The target is a DUF4936 domain-containing protein from Pigmentiphaga litoralis.

Target sequence: MSVSSHLYVYYKLADADQAAARLLAFQVLDAGKPWCDRTALQRRPELRDGVSTWMETYENVWDIGALEHAINAAAISSGLSARLASPRHAEIFEDIPVSLDFGSIE

Starting antibody Fv: VH: EVHLVESGGALVKPGGSLKLSCAASGFDLSKSMQSWVRQTPDKRLEWVATIINNENYTYYPDSVKGQFTISRDNAKNTLYLQMSSLKSEDTAMYYCSIRTRSNDNYWGQGTSVTVSS VL: DVLMTQTPLSLPVSLGDQASISCKSSQSLLSPNGTNYLEWYLQKPGQSPKLLVYKDNNRASGVPDRFSGSGSGTDFTLKISRVEAEDLGTYYCFQHLYPSWAFGGGTKLEIK

Modelled complex:
Amino acid sequence: MSVSSHLYVYYKLADADQAAARLLAFQVLDAGKPWCDRTALQRRPELRDGVSTWMETYENVWDIGALEHAINAAAISSGLSARLASPRHAEIFEDIPVSLDFGSIE
Amino acid sequence: EVHLVESGGALVKPGGSLKLSCAASGFDLSKSMQSWVRQTPDKRLEWVATIINNENYTYYPDSVKGQFTISRDNAKNTLYLQMSSLKSEDTAMYYCSIRTRSNDNYWGQGTSVTVSS
Amino acid sequence: DVLMTQTPLSLPVSLGDQASISCKSSQSLLSPNGTNYLEWYLQKPGQSPKLLVYKDNNRASGVPDRFSGSGSGTDFTLKISRVEAEDLGTYYCFQHLYPSWAFGGGTKLEIK
């Protein structure tokens, strides 16, 4: 039995780039939609030295390698990667199950 | 156990239509990724359709795009392939195949489609 | 589309020999998390294909350890350390990183 995995991709961009980057980031999320159950785009509420931190969220991933390949390619082809003030950083989290089904220990 | 049974293969004339079915038992199709793969008489394997997640995310190679449609009925636990405008090069054994998130992979026995005048 | 090139087309062997089958892709199959999206299937006469090895060198359930996969990026090899009669059939590689997904042309393993 597999546990659900989630992918979080975050990066920084200058305040002036946020309006243009929004449309491009949604194209990246769209490329990821086949590979997960939900997508979201979020950001920190405050600027830090004129820089905003954004996060792409991909929930309940079907295949993590296929997802990462698709969104990384879309980030380049859409032009999003060219506007970023940092690399894209990806982190994978798994659910901690409410109930672990290991069968009988007895 | 997991069991996949294809049906609906037939002899059809060029230009005809055909709908294949793949009935699944022993697992829930909504928890897997499903594909149709065909094997032509020269033994080449060719992927022809995949449905991922929900019906909104389907994929086809250019060779059958616009000609084939994959769909799934979760209530009947059944996968379909609608084929239209059939041509002689569509003659093949058609297999359904599933893959779970844990990389379990199951294939049916296949159903034979022959397109001939 | 990703082109999958499989060699040889036919591989005659004696029982007990090692066999090696090559698969090359026109594009890298290495995912960002370091796994290769290349699989190996065996189709025995009269049967549907069955998965042998997936994502680098993970053997499918019930596959004996004489089967191993190696390679990365664009060049891949399936090895059978000691061929048995039950191993006869046609072997296919398959890439599933890029939709459109694609099989290699097949390698028929047969006894001399």
């Amino acid at each position: 039995m597999s546990v659900s995995s989630h992918l979080y991709v975050y990066y920084k961009l200058a305040d002036a780039d946020q309006a243009a980057a929004r449309l491009l980031a949604f194209q990246v999320l769209d490329a990821g939609k086949p590979w997960c159950d939900r997508t979201a785009l979020q950001r920190r509420p405050e600027l830090r030295d004129g820089v905003s931190t954004w996060m792409e969220t991909y929930e309940n991933v079907w295949d993590i390698g296929a997802l990462e390949h698709a969104i990384n390619a879309a980030a380049i082809s859409s032009g999003l990667s060219a506007r970023l003030a940092s690399p894209r950083h990806a982190e994978i989290f798994e659910d901690i199950p409410v109930s672990l089904d290991f069968g009988s220990i007895e | 156990e997991v069991h996949l049974v294809e049906s609906g293969g037939a002899l059809v004339k060029p230009g005809g239509s055909l709908k294949l079915s793949c009935a699944a038992s022993g697992f829930d199709l909504s928890k897997s990724m499903q594909s149709w793969v065909r094997q032509t008489p020269d033994k080449r394997l060719e992927w022809v359709a995949t449905i991922i997640n929900n019906e909104n995310y389907t994929y086809y190679p250019d060779s059958v795009k616009g000609q084939f449609t994959i769909s799934r009925d979760n209530a009947k636990n059944t996968l379909y392939l609608q084929m239209s405008s059939l041509k002689s090069e569509d003659t093949a054994m058609y297999y359904c195949s599933i893959r779970t998130r844990s990389n379990d992979n199951y294939w049916g026995q296949g159903t034979s489609v022959t397109v001939s005048s | 589309d990703v082109l999958m090139t499989q060699t040889p087309l036919s591989l005659p062997v004696s029982l007990g020999d090692q066999a090696s089958i090559s698969c090359k892709s026109s594009q890298s199959l290495l995912s960002p998390n370091g796994t290769n999206y290349l699989e190996w299937y065996l189709q025995k006469p009269g049967q549907s294909p069955k998965l042998l090895v997936y994502k680098d060198n993970n053997r499918a359930s019930g596959v004996p350890d004489r089967f191993s996969g190696s390679g990365s990026g664009t060049d891949f090899t399936l090895k059978i350390s000691r061929v048995e009669a039950e191993d006869l059939g046609t072997y296919y590689c398959f890439q599933h990183l890029y939709p459109s997904w694609a099989f290699g042309g097949g390698t028929k393993l047969e006894i001399k």

All structures and binding effects described here are inferred by computation, not observed.

The first candidate makes the changes H:Ser102→Thr, L:Tyr37→Arg and L:Leu97→Met (H: and L: mark the heavy and light chains, each numbered sequentially; unprefixed residues are the target's). H:Ser102 has no lasting contact, L:Tyr37 hydrogen-bonds to Asp63 and the Gly65 backbone, and L:Leu97 rests against His69. What happens to complex formation?

It is predicted to be disfavoured, so the starting Fv remains the working design. No reliable pose emerges. Arginine might seem a natural partner for Asp63, but it may miss the tyrosine's close fit.

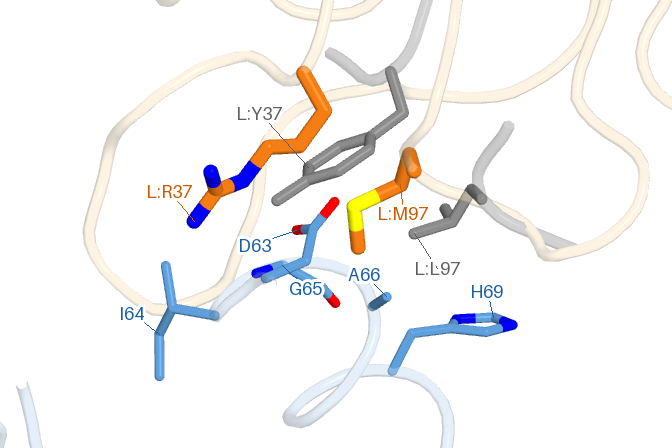
L:Tyr37→Arg and L:Leu97→Met near Asp63, Gly65 and His69, with old side chains in gray, new ones in orange and target residues in blue. These views use one predicted model apiece and draw its polar contacts as dashes; the discussion ignores those that don't recur across predictions.

H:Tyr57 lies against Lys33 and Pro34, and L:Leu97 against His69. Do H:Tyr57→Trp and L:Leu97→Thr reduce binding?

Yes, predicted binding falls, and the pair is dropped. The placement is too uncertain to read contacts from. Tryptophan may be too bulky, or threonine too short to cover His69.

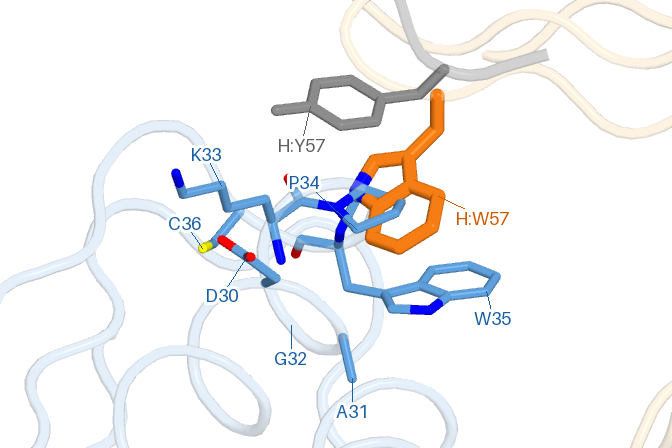
H:Tyr57→Trp near Lys33, Pro34 and Trp35, with the variant laid onto the earlier design's pose.

H:Ile52 sits against Trp35, L:Leu97 meets His69, and L:Pro99 has no regular partner. True or false: with H:Ile52→Asn, L:Leu97→Trp and L:Pro99→Thr, the binder no longer binds as well as the working design?

True, it is expected to bind less well, and the changes are discarded. Without a dependable pose, the cause stays open, though replacing a proline could loosen CDR-L3.

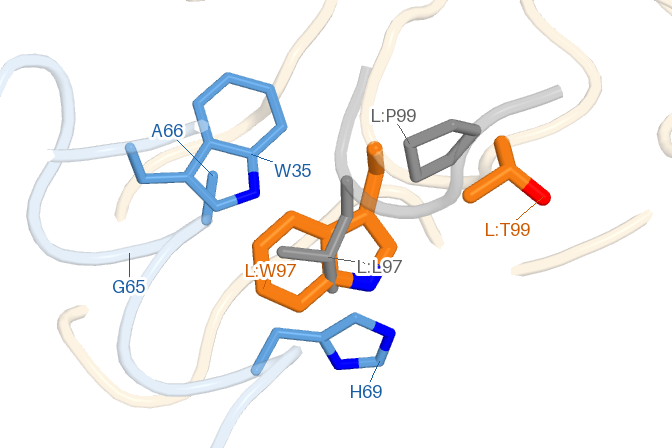
L:Leu97→Trp and L:Pro99→Thr near Trp35, Ala66 and His69.

H:Ile52 and L:Trp101 both contact Trp35, while L:Leu97 contacts His69. Is the binder weaker or stronger with H:Ile52→Asn, L:Leu97→Phe and L:Trp101→Arg?

Stronger, by prediction, and this becomes the working design. L:Phe97 covers Ala66 as well as His69, whereas H:Asn52 only grazes Cys36 and L:Arg101 only grazes Trp35. Elsewhere H:Met33 reaches Trp62 and H:Arg101 bonds to the Asn60 backbone, while H:Asn53 loses its bond to Cys36. A flat phenyl ring plausibly suits this helix face, though the changes share the credit.

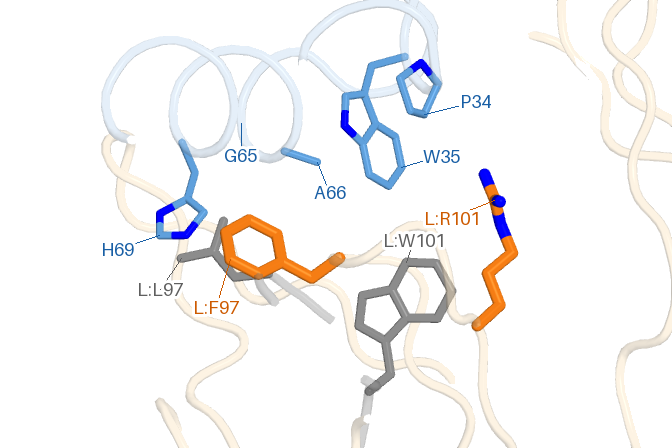
L:Leu97→Phe and L:Trp101→Arg near Trp35, Ala66 and His69.

L:Asn33 brushes Ile64 and Gly65, and L:His96 brushes Trp35 and Asp63. How do L:Asn33→Ser and L:His96→Arg affect complex formation?

It is predicted to be favoured, and both are carried forward. L:Arg96 forms a salt bridge with Asp63, L:Lys55 gives up its own, and L:Ser33 makes no lasting contact in this model. Arginine, longer and more reliably charged than histidine, may serve that carboxylate better.

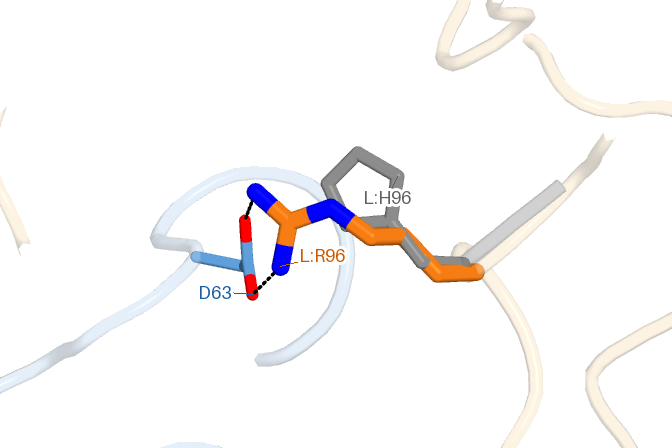
L:His96→Arg beside Asp63.

L:Ser31 rests on Gly65, while L:Tyr37 lies against Asp63 and Gly65 and bonds to the latter's backbone. Do L:Ser31→Tyr and L:Tyr37→Gly reduce binding?

Yes, modelled binding drops sharply, and neither is kept. No trustworthy pose is found. Moving the ring along CDR-L1 may leave a hole in one place and crowd another.

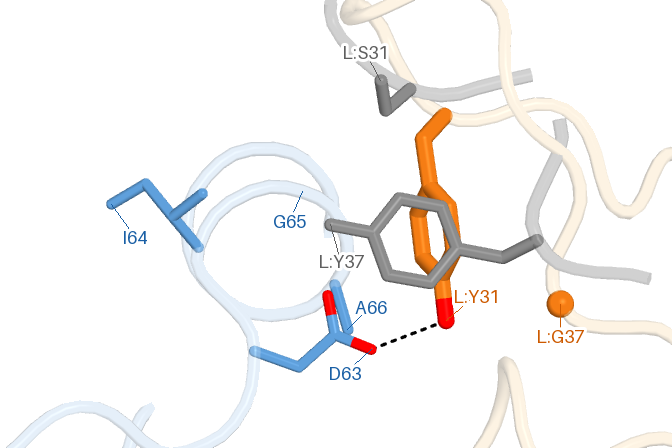
L:Ser31→Tyr and L:Tyr37→Gly near Asp63, Ile64 and Gly65.

L:Tyr37 holds Asp63 and Gly65, and L:Phe97 covers Ala66 and His69. True or false: with L:Tyr37→His and L:Phe97→Arg, the binder falls short of the working design?

True, it is predicted to bind far less well, so both rings stay. The model cannot settle on a placement. Histidine lacks tyrosine's reach, and arginine puts a charge where a nonpolar ring lay, so either could be responsible.

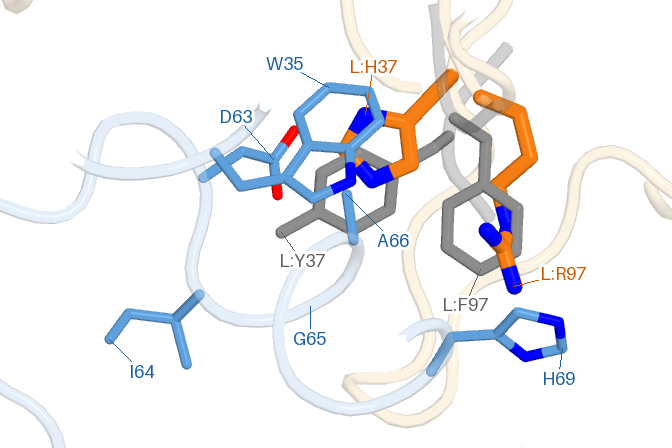
L:Tyr37→His and L:Phe97→Arg near Asp63, Gly65, Ala66 and His69.

H:Tyr57 leans on Pro34, and L:Phe97 on Ala66 and His69. Is the binder weaker or stronger with H:Tyr57→Lys and L:Phe97→Ser?

Much weaker, the prediction says, and the pair is set aside. H:Lys57 still meets Pro34, but L:Ser97 only skims Gly65 and His69. The binder shifts, gaining contacts with Ser2, Ser4 and Trp35 while H:Asn53, H:Asn54 and H:Asn56 lose hydrogen bonds to Asp37. Serine is probably too small to brace the helix.

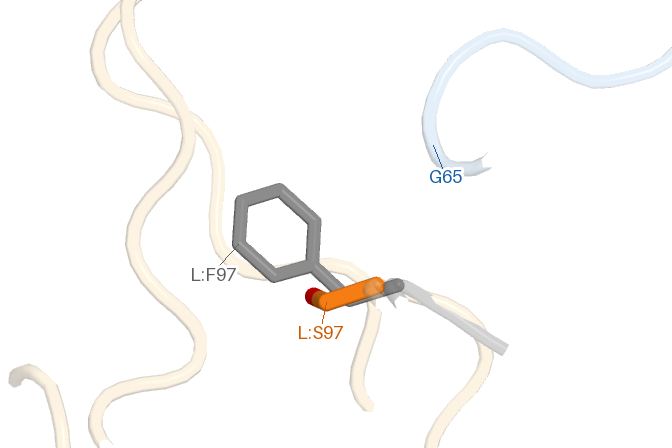
L:Phe97→Ser near Gly65, with the old binder laid onto the new pose.

L:Ser31 touches Gly65, and L:Tyr37 engages both Asp63 and Gly65. What do L:Ser31→Gly and L:Tyr37→Gly do to complex formation?

It is predicted to be disfavoured, and the working design stands. L:Gly31 hardly reaches Gly65, L:Gly37 has no stable contact, and L:Arg96 loses its bridge to Asp63. The tyrosine may help hold that pairing in place. The loss is milder than when L:Tyr31 accompanied L:Gly37, suggesting that bulk at L:31 carries its own cost.

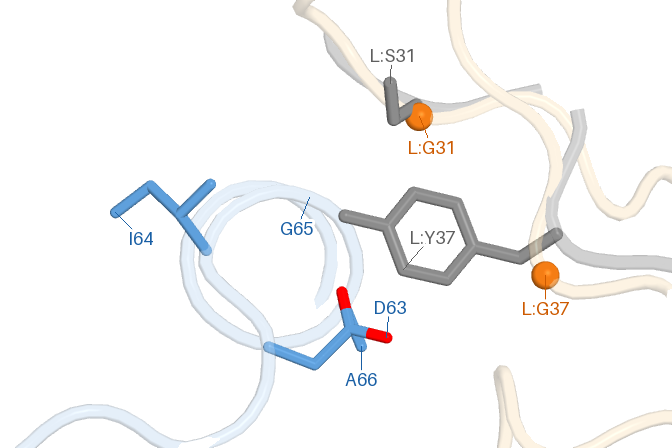
L:Tyr37→Gly and L:Ser31→Gly near Asp63, Gly65 and Ala66.

H:Arg99 has only a glancing contact with Trp62, while L:Tyr37 sits against Asp63 and Gly65. Do H:Arg99→Thr and L:Tyr37→Ser reduce binding?

Yes, computed binding declines, and they are not adopted. H:Thr99 is just as marginal at Trp62, L:Ser37 scarcely meets Asp63, and the L:Arg96 salt bridge disappears again. A hydroxyl apparently needs the ring to carry it out to the target.

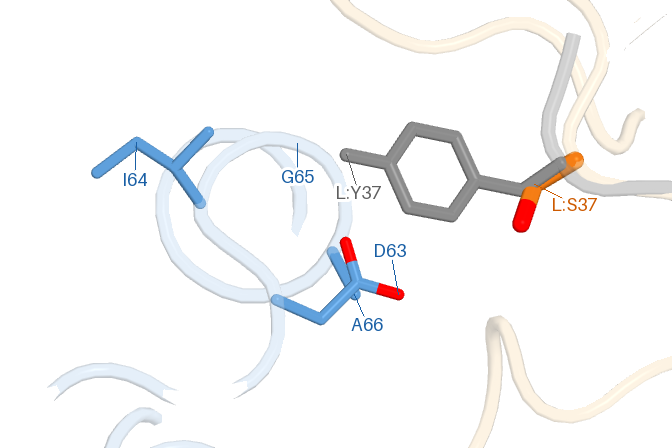
L:Tyr37→Ser near Asp63, Ile64 and Gly65.

H:Asn54 lies against Asp37 and bonds to its backbone, and L:Tyr98 rests on His69. True or false: with H:Asn54→Lys and L:Tyr98→Ser, the binder no longer matches the working design's binding?

False; it is predicted to bind better, and both changes join the working design. H:Lys54 hydrogen-bonds to the backbones of Lys33 and Cys36, while L:Ser98 keeps only a faint contact with His69. The pose moves: H:Met33 and H:Tyr57 meet Trp35, and H:Asn52 bonds to the Pro34 backbone, though other bonds to Asp37 and Asn60 are lost. Lysine's amino group suits exposed backbone carbonyls, and the smaller serine may permit the new seating.

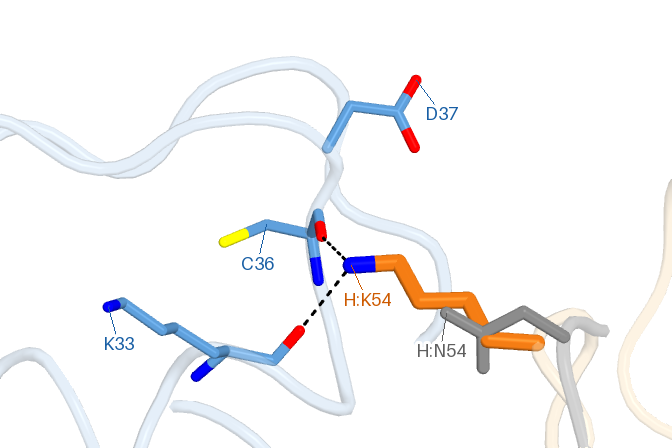
H:Asn54→Lys near Lys33, Cys36 and Asp37, with the old binder laid onto the new pose.

L:Ser31 now hydrogen-bonds to Glu68, and L:Arg96 pairs with Asp63. Is the binder weaker or stronger with L:Ser31→Gly and L:Arg96→Asn?

Neither: predicted binding is about the same, and the working design stays. L:Gly31 just brushes Glu68 and L:Asn96 just brushes Gly65, while L:Pro32 settles against Glu68. L:Arg101, which by now also bridges to Asp63, may cushion the loss, or the two changes may offset each other.

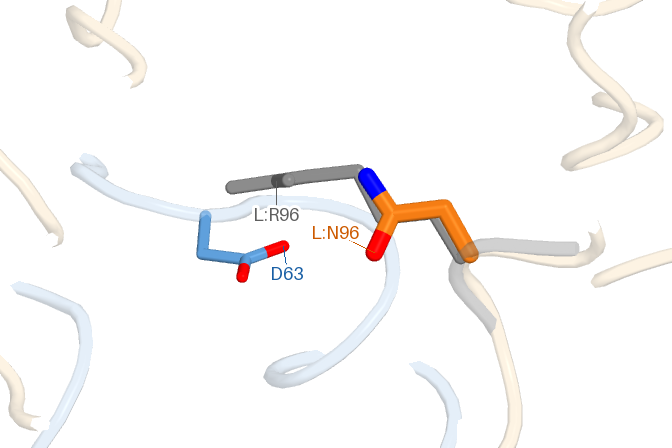
L:Arg96→Asn beside Asp63.

L:Ser31 bonds to Glu68, and L:Arg101 forms its salt bridge with Asp63. How does complex formation respond to L:Ser31→Lys and L:Arg101→Tyr?

It is predicted to be strongly disfavoured, and both are dropped. L:Lys31 lies along Glu68 and His69 and hydrogen-bonds to the histidine, but L:Tyr101 merely skims Ala66. L:Phe97 loses its contacts with Gly65 and Glu68, and H:Tyr57 leaves Pro34. The lost charge pair and the disturbed phenylalanine probably outweigh the new bond.

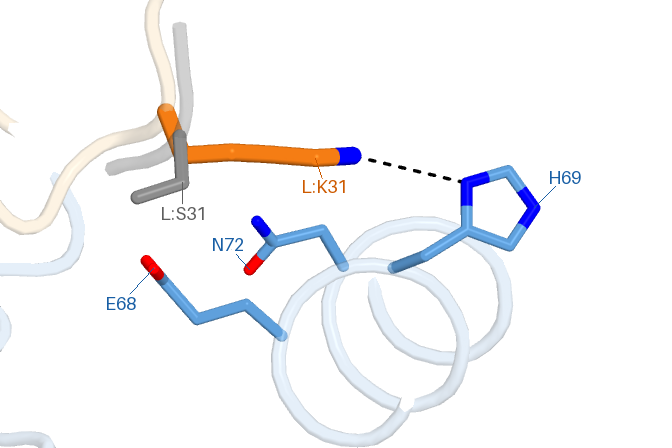
L:Ser31→Lys near Glu68, His69 and Asn72.

H:Met33 contacts Trp35 and Trp62, and L:Ser31 bonds to Glu68. Do H:Met33→Ile and L:Ser31→Gly reduce binding?

No, they are predicted to increase it, and both are carried forward. H:Ile33 keeps only the Trp35 contact, which H:Asn52 now joins. L:Gly31 makes little contact with Glu68, and L:Pro32 again moves against it. A compact branched side chain may fit Trp35 better, and glycine may let CDR-L1 draw closer, but the effects cannot be separated.

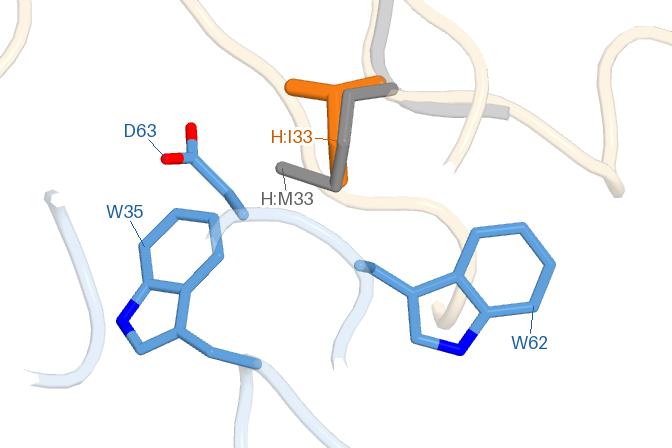
H:Met33→Ile near Trp35, Trp62 and Asp63.

H:Lys31 lies against Trp62, and L:Ser98 is at the fringe of His69. True or false: with H:Lys31→Ala and L:Ser98→Leu, the binder no longer binds as well?

True, it is expected to bind much less well, and the changes are rejected. H:Ala31 all but loses Trp62, and L:Leu98 gains nothing at His69. The binder shifts, making new contacts with Lys33 and Asp37, but H:Ile33 and H:Asn52 let go of Trp35, and the bond to Pro34 breaks. Lysine's long chain may help steady the pose against Trp62.

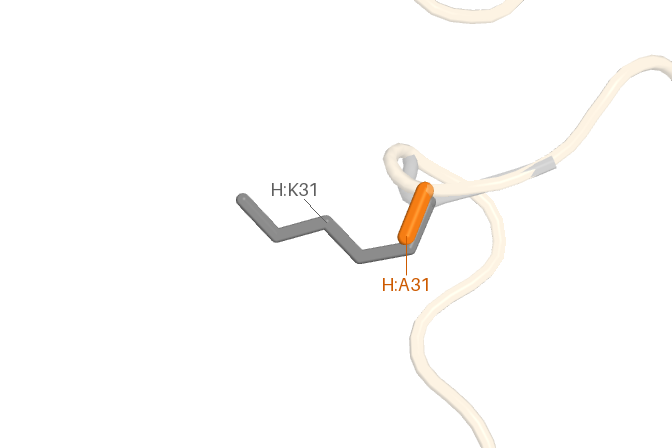
H:Lys31→Ala, with the old binder laid onto the new pose and no target residue close enough to be drawn.

H:Tyr57 rests on Trp35, while H:Arg101 pairs with Asp37 and lies against Trp62. Is the binder weaker or stronger with H:Tyr57→Leu and H:Arg101→Thr?

Far weaker in the prediction, so neither is kept. H:Leu57 contacts Pro34 and Trp35, and H:Thr101 retains Trp62 and bonds to the Val3 backbone. Contacts remain plentiful, so the missing salt bridge to Asp37 is a likely cause, though the lost tyrosine may matter too.

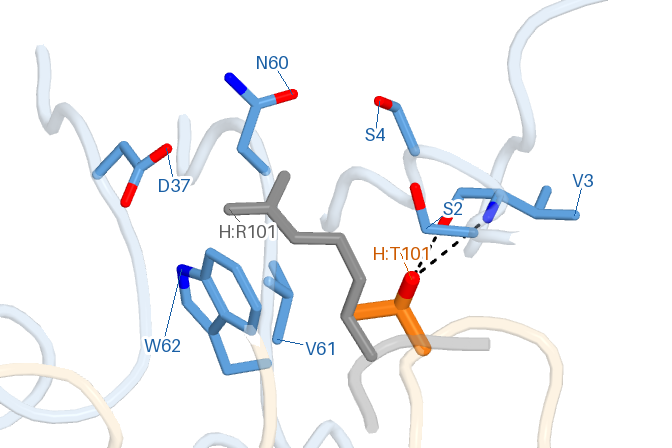
H:Arg101→Thr near Val3, Asp37 and Trp62.

H:Thr100 only grazes Trp62, and L:Gly31 only grazes Glu68. What do H:Thr100→Val and L:Gly31→Lys mean for complex formation?

It is predicted to be heavily disfavoured, and the working design is unchanged. H:Val100 makes slight contact with Ser2, to which H:Asp104 now bonds. L:Lys31 again reaches Glu68 and bonds to His69, but L:Pro32 loses Glu68, and L:Phe97 loses Gly65 and Glu68. Since L:Phe97 suffers this way in both candidates with L:Lys31, the lysine probably competes with it for the helix surface.

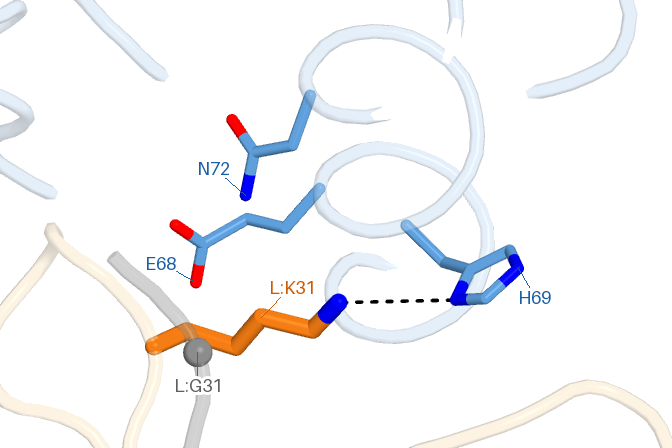
L:Gly31→Lys near Glu68, His69 and Asn72.

H:Arg101 engages Asp37 and Trp62, and L:Phe97 spans Gly65, Glu68 and His69. Do H:Arg101→Tyr and L:Phe97→Gly reduce binding?

Yes, predicted binding falls steeply, and both are discarded. H:Tyr101 lies against Val3, Ser4 and Trp62 but cannot form the salt bridge, L:Gly97 scarcely reaches the helix, and H:Lys31 slips off Trp62. Each chain appears to lose an anchor.

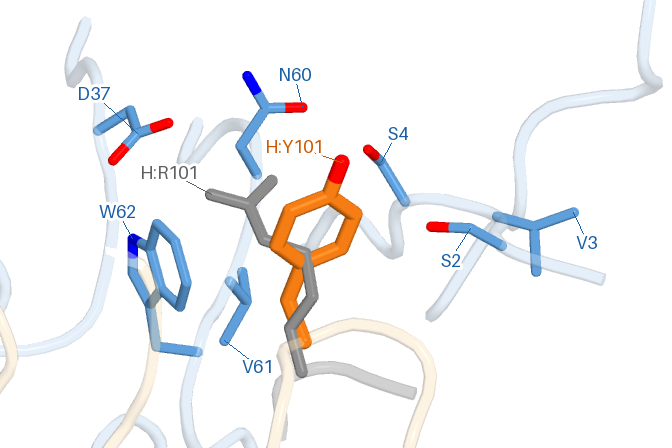
H:Arg101→Tyr near Val3, Ser4, Asp37 and Trp62.

The best design overall is therefore the working design, predicted to bind far better than the start and with a confidently modelled interface. It carries H:Met33→Ile, H:Ile52→Asn, H:Asn54→Lys, L:Ser31→Gly, L:Asn33→Ser, L:His96→Arg, L:Leu97→Phe, L:Tyr98→Ser and L:Trp101→Arg.

Final sequence: VH: EVHLVESGGALVKPGGSLKLSCAASGFDLSKSIQSWVRQTPDKRLEWVATINNKENYTYYPDSVKGQFTISRDNAKNTLYLQMSSLKSEDTAMYYCSIRTRSNDNYWGQGTSVTVSS VL: DVLMTQTPLSLPVSLGDQASISCKSSQSLLGPSGTNYLEWYLQKPGQSPKLLVYKDNNRASGVPDRFSGSGSGTDFTLKISRVEAEDLGTYYCFQRFSPSRAFGGGTKLEIK

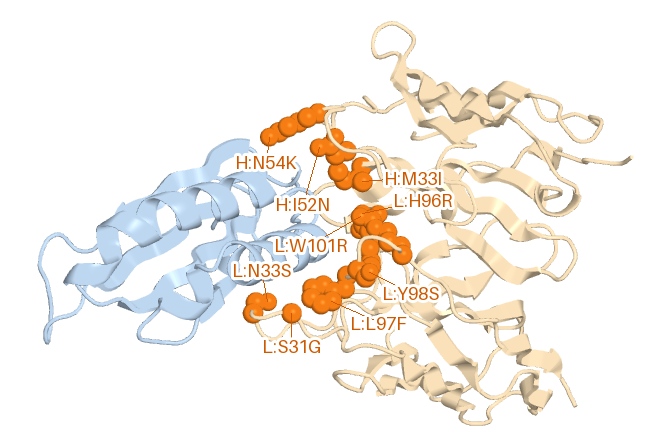
The whole final complex, with the target in pale blue, the binder in pale orange and side chains that differ from the start as orange spheres.

What does this target want from a binder? Because the changes come in groups, the lessons for individual positions are inferences. The predictions favour arginine opposite its aspartates: H:Arg101 for Asp37, and L:Arg96 and L:Arg101 for Asp63, with L:Arg96 apparently the most dispensable. They favour surrounding Trp35 with H:Ile33, H:Asn52 and H:Tyr57, laying H:Lys31, H:Asn53 and H:Arg101 against Trp62, and offering hydrogen-bond donors at H:52 and H:54 to the backbone of Lys33, Pro34 and Cys36.

On the helix, they favour two aromatic rings: L:Tyr37 against Ile64, Gly65 and Glu68, and L:Phe97 across Gly65, Glu68 and His69. Compact residues suit the space around them. L:Gly31 leaves room, L:Pro32 and L:Pro99 contact the helix, and L:Ser33 ends up bonding to Glu68 and touching Ala90 and Ile92.

The predictions argue against long or bulky side chains at L:31, against replacing L:Tyr37, L:Phe97 or H:Tyr57, and against trading the Asp37 salt bridge for extra contacts near the target's N-terminus.